Scientist: The target is a DUF1508 domain-containing protein from Larkinella: MYFIIEEAKSPSHYQVRLMTEKHQPLMNSELLSSKDACHRCIRMVKRAAAHTDNFIRWDIDKHCFNLHYGDDSQMIGAIKYKSAADRDEAINTSRLAIIEAPVEDYTTSMRQAA

The starting antibody Fv, numbered sequentially along each chain, is: VH: QVQLQQSGAELSKPGASVKMSCKASGYTFTNYFIHWIKQRPGQGLEWIGYIDTGSGYTEYNQNFKDKATLTADKSSSTAYMELSSLTSEDSAVYYCAREKFNRPYWGQGTTLTVSS VL: DIQLTQSPSSLAVSAGDNVTMSCKSSQSLFDDWINLDSLAWYQQKPGQSPKLLIYWDFMRESGVPDRFTGSGSGTDFTLTISRVQVEDLAIYYCHQNLELSTFGGGTKLEIK

Computed backbone of the complex, before any changes:
């Protein structure tokens, strides 16, 4: 599991994504104004992940979760799980792995250049 | 905690211009877009445009390109909308909204009345 | 421009009923960067600003009762209100910002 920092489609904005070991987007940040804001986001997310109450669950059509990490800030879950048990297992696995997750800076990525 | 405080009601004449404000507090102003929305009495919501408060970049609904001008002042954390060449069709409530990744927060609205 | 069409334009029900309203988009609202549909639902009570109910198709905003449910995908979206209460009297709007921003025409809910 690892974080990436990418330039957003909106000019002068960045986004943080948390990726699984299988290179799937697990969670996405809101739009951020700078790389420093991205690094602050990552530090706050790592602290927030230590507390299970910060994981907000959804069980409507599919099972998914978001992670609250600031006043009104959250990482938005991108994976839809087939069962609540699978989703809860993903929360537990992610909670521990997030703390040690490295950061990859993709600000010159092919996606921005296209 | 988050607050968008809009300026007070405006009474204007046809052909004039008006500039209304949206003062933000409780968050970092330059991190989020400010959208402007028009609602005529008894009618639905109409998107006017947005401003990137960090860069000053703007996008407009085609119907408002010659009507509205969006600006922002970083030092006062205030967004502005100027409406020009006013007509009775411009009589409406105008909202500002802080866009936050599909979760906007709305101001209370500014009522504009244009009467001859 | 992406156009949103809401139906019905109005409906009147009794308290305790379940209601369903529709929002149809002229283009897919799926954001493949986020892997979610970029659709929100708003409630506007008389004399008030619009209030966010649902974001990213199905996610309830904090403080919104669980009787409000968003669903759908791509171009077809539904807001369901179970056990409608008197305070649910409002106009409901769908909204997209996948590309620029547009609102649906609204569905007016009245309680008999």
């Amino acid at each position: 599991m690892y974080f990436i920092i990418e330039e957003a489609k909106s000019p002068s904005h960045y986004q943080v994504r948390l990726m699984t070991e299988k290179h799937q987007p697990l969670m996405n940040s809101e739009l951020l104004s700078s790389k420093d804001a991205c690094h602050r986001c990552i530090r706050m997310v790592k602290r927030a992940a230590a507390h299970t109450d910060n994981f907000i669950r959804w069980d409507i059509d599919k099972h998914c979760f978001n992670l609250h990490y600031g006043d009104d800030s959250q990482m938005i879950g991108a994976i839809k799980y087939k069962s609540a048990a699978d989703r809860d297992e993903a929360i537990n696995t992610s909670r521990l792995a997030i703390i040690e997750a490295p950061v990859e800076d993709y600000t010159t990525s092919m996606r921005q250049a296209a | 905690q988050v607050q968008l405080q809009q300026s007070g009601a405006e009474l204007s004449k046809p052909g004039a211009s008006v500039k209304m404000s949206c003062k933000a507090s409780g968050y970092t102003f330059t991190n989020y877009f400010i959208h402007w929305i028009k609602q005529r009495p008894g009618q639905g919501l109409e998107w006017i445009g947005y401003i990137d408060t960090g860069s000053g970049y703007t996008e407009y609904n085609q119907n408002f390109k010659d009507k509205a001008t969006l600006t922002a002042d970083k030092s006062s954390s205030t967004a502005y909308m100027e409406l020009s060449s006013l007509t009775s069709e411009d009589s409406a409530v105008y909202y500002c909204a802080r866009e936050k990744f599909n979760r906007p927060y709305w101001g209370q609205g500014t009522t504009l009345t244009v009467s001859s | 421009d992406i156009q949103l069409t809401q139906s019905p334009s109005s409906l009147a029900v009794s308290a305790g009923d379940n209601v369903t309203m529709s929002c149809k988009s002229s283009q897919s609202l799926f954001d493949d960067w986020i892997n979610l549909d970029s659709l929100a639902w708003y409630q506007q009570k008389p004399g008030q600003s619009p209030k966010l109910l649902i974001y990213w198709d199905f996610m309830r905003e904090s403080g919104v009762p669980d009787r409000f449910t968003g669903s759908g995908s791509g171009t077809d979206f539904t807001l369901t209100i179970s056990r409608v209460q008197v305070e649910d009297l409002a106009i409901y709007y769908c909204h997209q910002n996948l590309e620029l921003s547009t609102f649906g025409g609204g569905t007016k809910l009245e309680i008999k």

Colleague: All structures and binding outcomes here are computed predictions, not measurements.

Scientist: Take light-chain Y55F+M59F. Framework Tyr55 hydrogen-bonds to target Gln74, and CDR-L2 Met59 rests against target Trp58 and Ile76. Which is predicted to bind more tightly, this candidate or our starting reference?

Colleague: The reference, by far. The candidate has no reliable placement, so the missing hydroxyl and the stiffer side chain at 59 are only suspects.

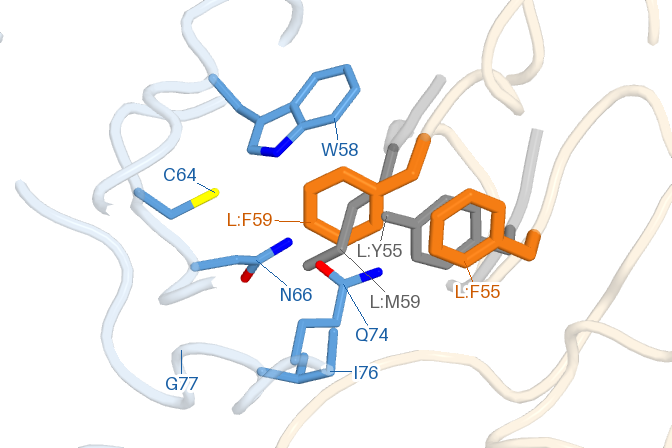
Light-chain Y55F+M59F near target Gln74, Trp58 and Ile76, with old side chains gray, new ones orange and target residues blue. The close-ups each come from a single predicted structure, whose polar contacts are dashed; the text counts only contacts that most of the models share.

Scientist: In heavy-chain Y32W + light-chain F58T, CDR-H1 Tyr32 grazes target Glu30, while CDR-L2 Phe58 lies against target Trp58, Cys64 and Lys80. What happens to predicted affinity?

Colleague: It falls sharply, with no dependable binding arrangement. Threonine may be too small to cover that patch.

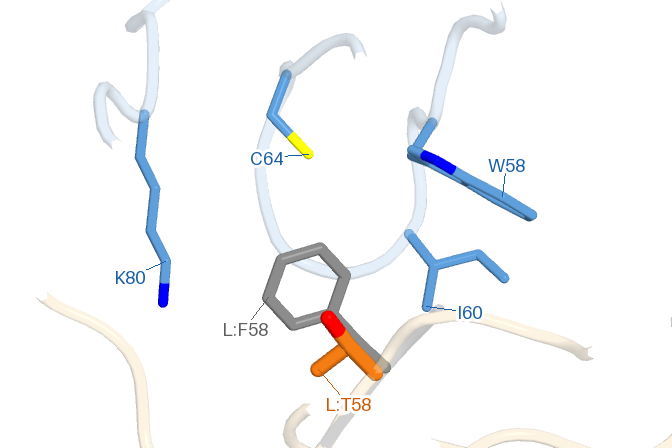
Light-chain F58T beside target Trp58, Cys64 and Lys80.

Scientist: Heavy-chain F101P + light-chain F58Y alters that phenylalanine and CDR-H3 Phe101, which contacts target Glu30 and Ile76. How does it stack up?

Colleague: Far behind in the predictions, again without a trustworthy placement. Proline removes an aromatic ring and constrains the loop, while tyrosine adds a hydroxyl to accommodate. Either could hurt.

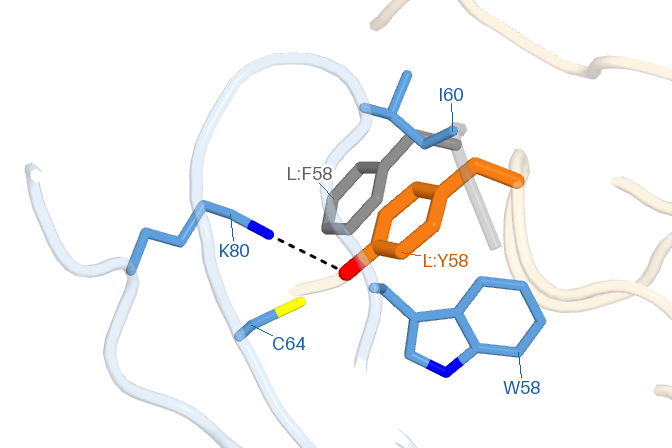
Light-chain F58Y beside target Trp58, Cys64 and Lys80.

Scientist: Heavy-chain Y32T + light-chain Y55W replaces the tyrosines by target Glu30 and Gln74. Which is predicted to bind better?

Colleague: Neither; they look equivalent. Thr32 makes no lasting contact, and Trp55 leans on target Gln74 and Ile76, perhaps making up for the lost hydrogen bond.

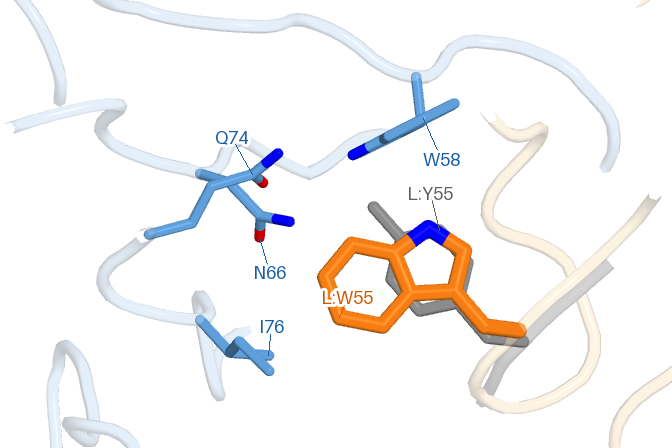
Light-chain Y55W near target Gln74 and Ile76.

Scientist: In heavy-chain T30S+D52W, CDR-H1 Thr30 brushes target Ser33, and CDR-H2 Asp52 hydrogen-bonds to target His13. How does predicted affinity respond?

Colleague: It holds steady, so the reference stays. Ser30 remains marginal. Trp52 keeps the bond and packs against target His13 and Leu31, suggesting room for bulk but little reward.

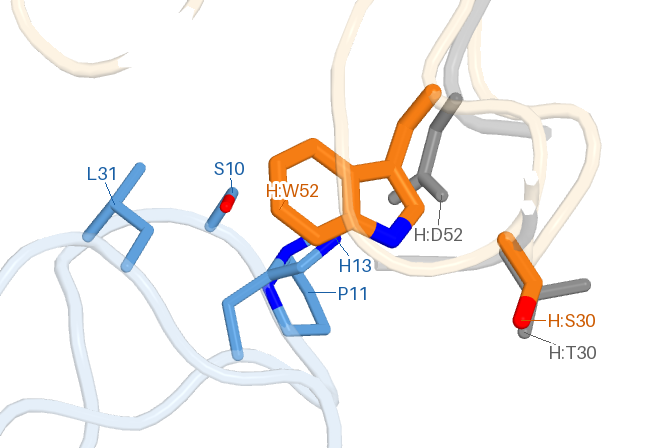
Heavy-chain T30S+D52W near target His13 and Leu31.

Scientist: Consider heavy-chain F33D + light-chain W33Y. CDR-H1 Phe33 touches target His13. CDR-L1 Trp33 lies against target Glu6 and Arg17, hydrogen-bonding to Gln15 and, through backbone, to Arg17. Where does this candidate stand?

Colleague: Ahead on predicted binding, so both mutations enter the reference. Asp33 has no stable contact. Tyr33 keeps the Arg17 interactions and trades the Gln15 bond for one to Glu6. A hydroxyl suits that carboxylate, though neither mutation is isolated.

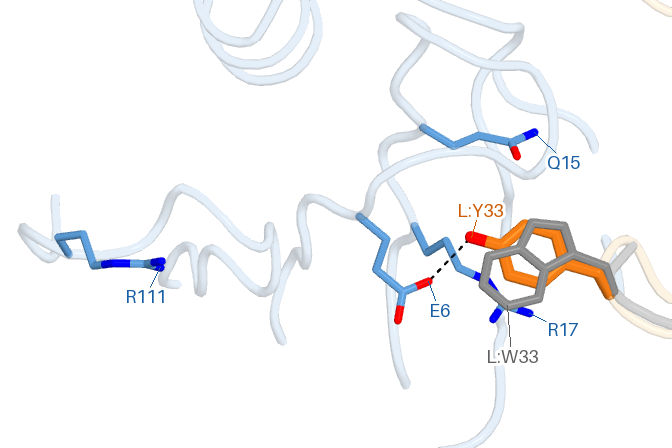
Light-chain W33Y among target Glu6, Gln15 and Arg17.

Scientist: In heavy-chain R103K + light-chain M59L, CDR-H3 Arg103 forms salt bridges with target Glu30 and Asp72, and Met59 touches target Trp58, Asn66 and Ile76. Which does the modelling favor?

Colleague: The reference, by a wide margin. Lys103 bridges only to Asp72, Leu59 misses Asn66, and light-chain Phe58 leaves target Trp58. Arginine's broad charged group and methionine's flexible reach may both matter.

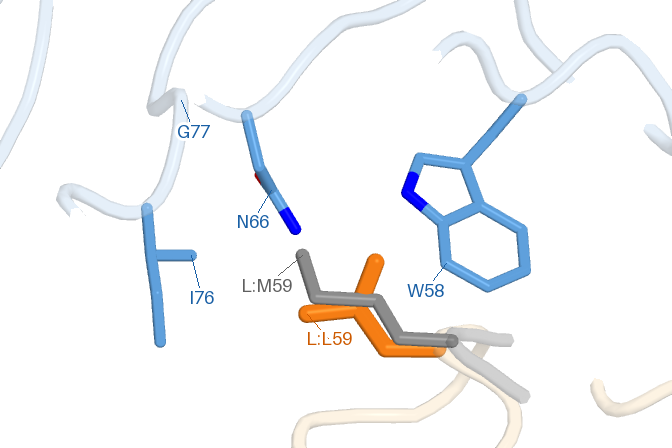
Light-chain M59L near target Trp58, Asn66 and Ile76.

Scientist: Light-chain I34S+F58L changes CDR-L1 Ile34, which packs and backbone-bonds with target Asn28, and Phe58 on the target's Trp58 patch. What becomes of predicted affinity?

Colleague: It drops steeply, leaving no credible placement. Both side chains shrink, probably sacrificing packing. Every Phe58 replacement so far fares badly, though always alongside another mutation.

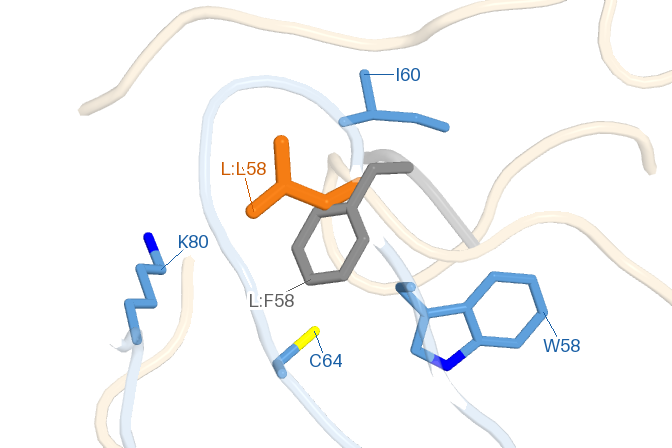
Light-chain F58L beside target Trp58, Cys64 and Lys80.

Scientist: Light-chain Y55F+R60K changes the tyrosine bonded to target Gln74 and CDR-L2 Arg60, which rests on target Trp58. How does it compare?

Colleague: It is predicted to trail the reference. Lys60 still reaches Trp58, but Phe55 only skims its neighbors, and light-chain Phe58 loses target Lys80. Phenylalanine may offer neither tyrosine's hydrogen bond nor tryptophan's broad packing.

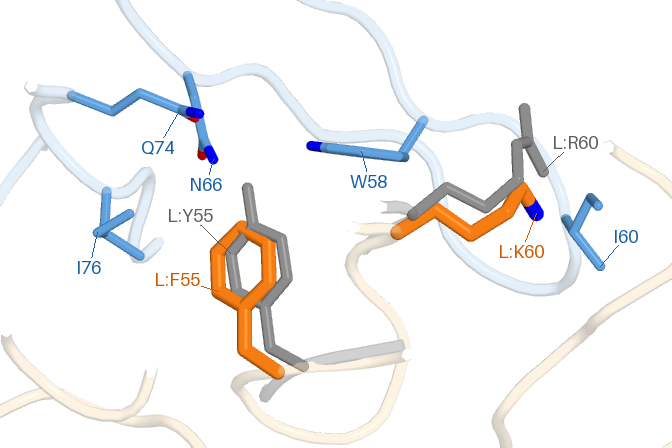
Light-chain Y55F+R60K near target Gln74 and Trp58.

Scientist: Now heavy-chain K100N + light-chain Y33W. CDR-H3 Lys100 packs against target Glu30 and Asp72, salt-bridging the former and bonding to the latter's backbone. Tyr33 engages target Glu6 and Arg17. Which should bind more tightly?

Colleague: The reference, by a large predicted gap. Asn100 hardly reaches Glu30. Trp33 packs against target Ala8, Lys9, Gln15 and Arg17 but lacks the Glu6 bond. Removing a positive charge from an acidic patch plausibly contributes.

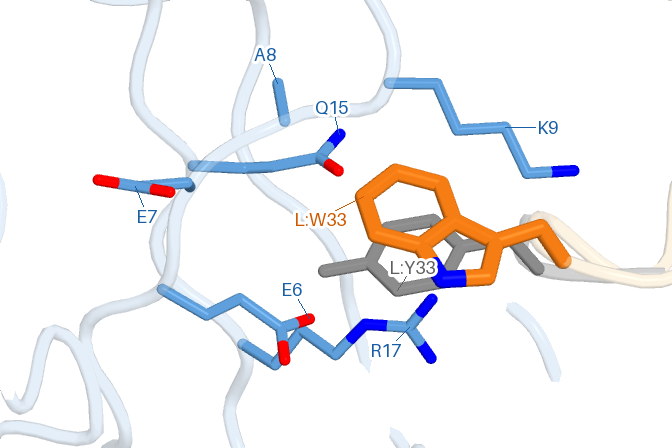
Light-chain Y33W near target Glu6, Lys9, Gln15 and Arg17.

Scientist: In heavy-chain Y32N + light-chain I34Y, Tyr32 now has no persistent contact, and Ile34 sits against target Asn28. What does predicted affinity do?

Colleague: It rises, making this the reference. Asn32 stays uninvolved, while Tyr34 packs against target Asn28 and Gln15 and hydrogen-bonds to Gln15. Light-chain Asn35 also gains a backbone bond to target Lys80. A longer, polar-tipped side chain seems to suit these amides.

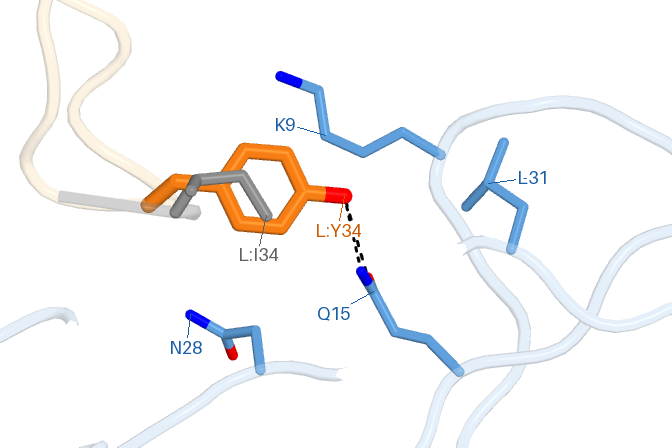
Light-chain I34Y near target Gln15 and Asn28.

Scientist: Heavy-chain G54I+P104F changes CDR-H2 Gly54 and CDR-H3 Pro104, neither in steady contact with the target. How does it measure up?

Colleague: Ahead in the predictions, and both mutations carry forward. Ile54 nestles against target Ser12, His13 and Ser33, probably filling space glycine leaves empty. Phe104 makes no lasting contact but could act indirectly. Heavy-chain Arg103 loses its bridge to target Asp72.

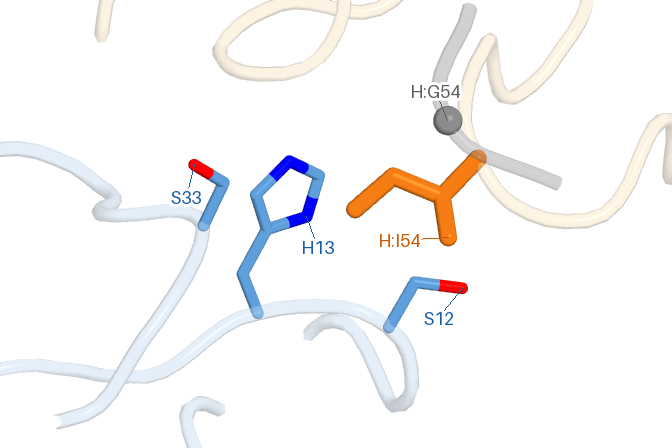
Heavy-chain G54I near target Ser12, His13 and Ser33.

Scientist: Heavy-chain I54L+R103I swaps that isoleucine and the arginine bridging to target Glu30. Which is the tighter predicted binder?

Colleague: The reference. Leu54 keeps the same partners, but Ile103 disengages. Heavy-chain Lys100 also loses its salt bridge to target Glu30, and light-chain Asp31 its bridge to target Lys9. Weaker charge pairing is the likelier explanation.

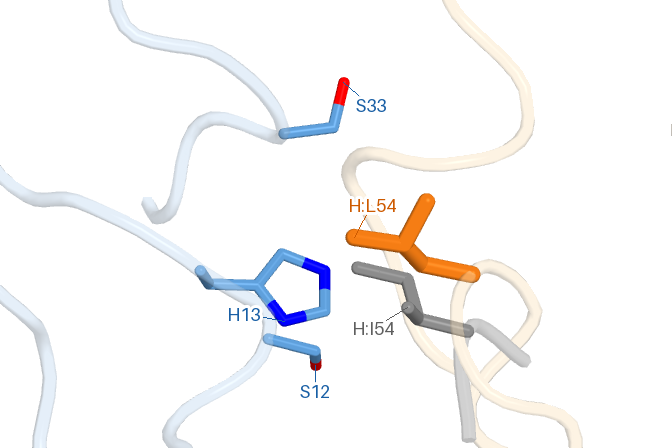
Heavy-chain I54L near target Ser12, His13 and Ser33.

Scientist: In heavy-chain S55P + light-chain D31F, CDR-H2 Ser55 grazes target Ser12, and CDR-L1 Asp31 pairs with target Lys9. How does predicted affinity change?

Colleague: It stays about level, and the reference stands. Pro55 remains peripheral and Phe31 holds no contact, so that salt bridge looks dispensable.

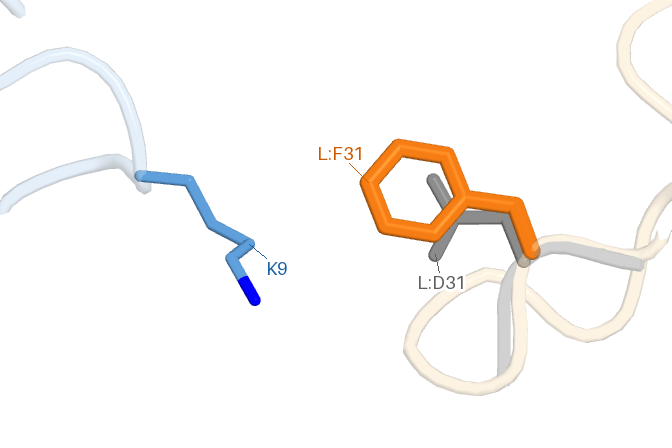
Light-chain D31F near target Lys9.

Scientist: Which design is best overall?

Colleague: The one carrying heavy-chain Y32N+F33D+G54I+P104F and light-chain W33Y+I34Y, predicted to bind far better than the start: VH: QVQLQQSGAELSKPGASVKMSCKASGYTFTNNDIHWIKQRPGQGLEWIGYIDTISGYTEYNQNFKDKATLTADKSSSTAYMELSSLTSEDSAVYYCAREKFNRFYWGQGTTLTVSS VL: DIQLTQSPSSLAVSAGDNVTMSCKSSQSLFDDYYNLDSLAWYQQKPGQSPKLLIYWDFMRESGVPDRFTGSGSGTDFTLTISRVQVEDLAIYYCHQNLELSTFGGGTKLEIK

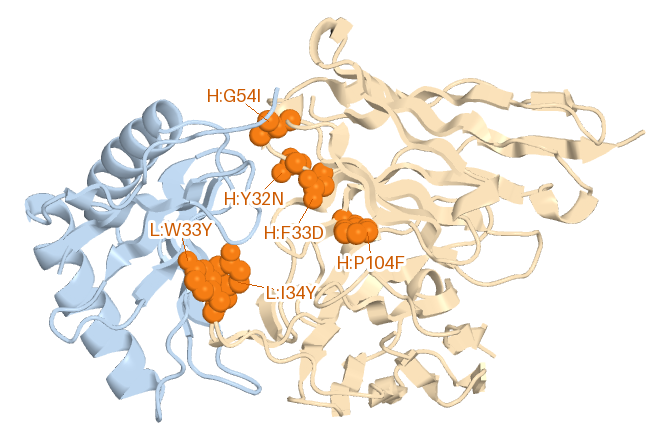
The final complex, with the target pale blue, the binder pale orange and side chains that differ from the start as orange spheres.

Scientist: What does this target want from a binder?

Colleague: With the caveat that mutations come in pairs, the predictions favor heavy-chain Lys100 and Arg103 at the acidic patch of target Glu30 and Asp72, with aromatic Phe101 alongside. They favor light-chain Phe58 and Met59 around target Trp58, and tyrosine or tryptophan at light-chain 55 by target Gln74. Tyrosines at light-chain 33 and 34 suit target Glu6, Arg17, Gln15 and Asn28, and a branched hydrophobic residue at heavy-chain 54 suits target His13. They argue against removing those CDR-H3 charges, replacing light-chain Phe58 or Met59, or putting phenylalanine at light-chain 55.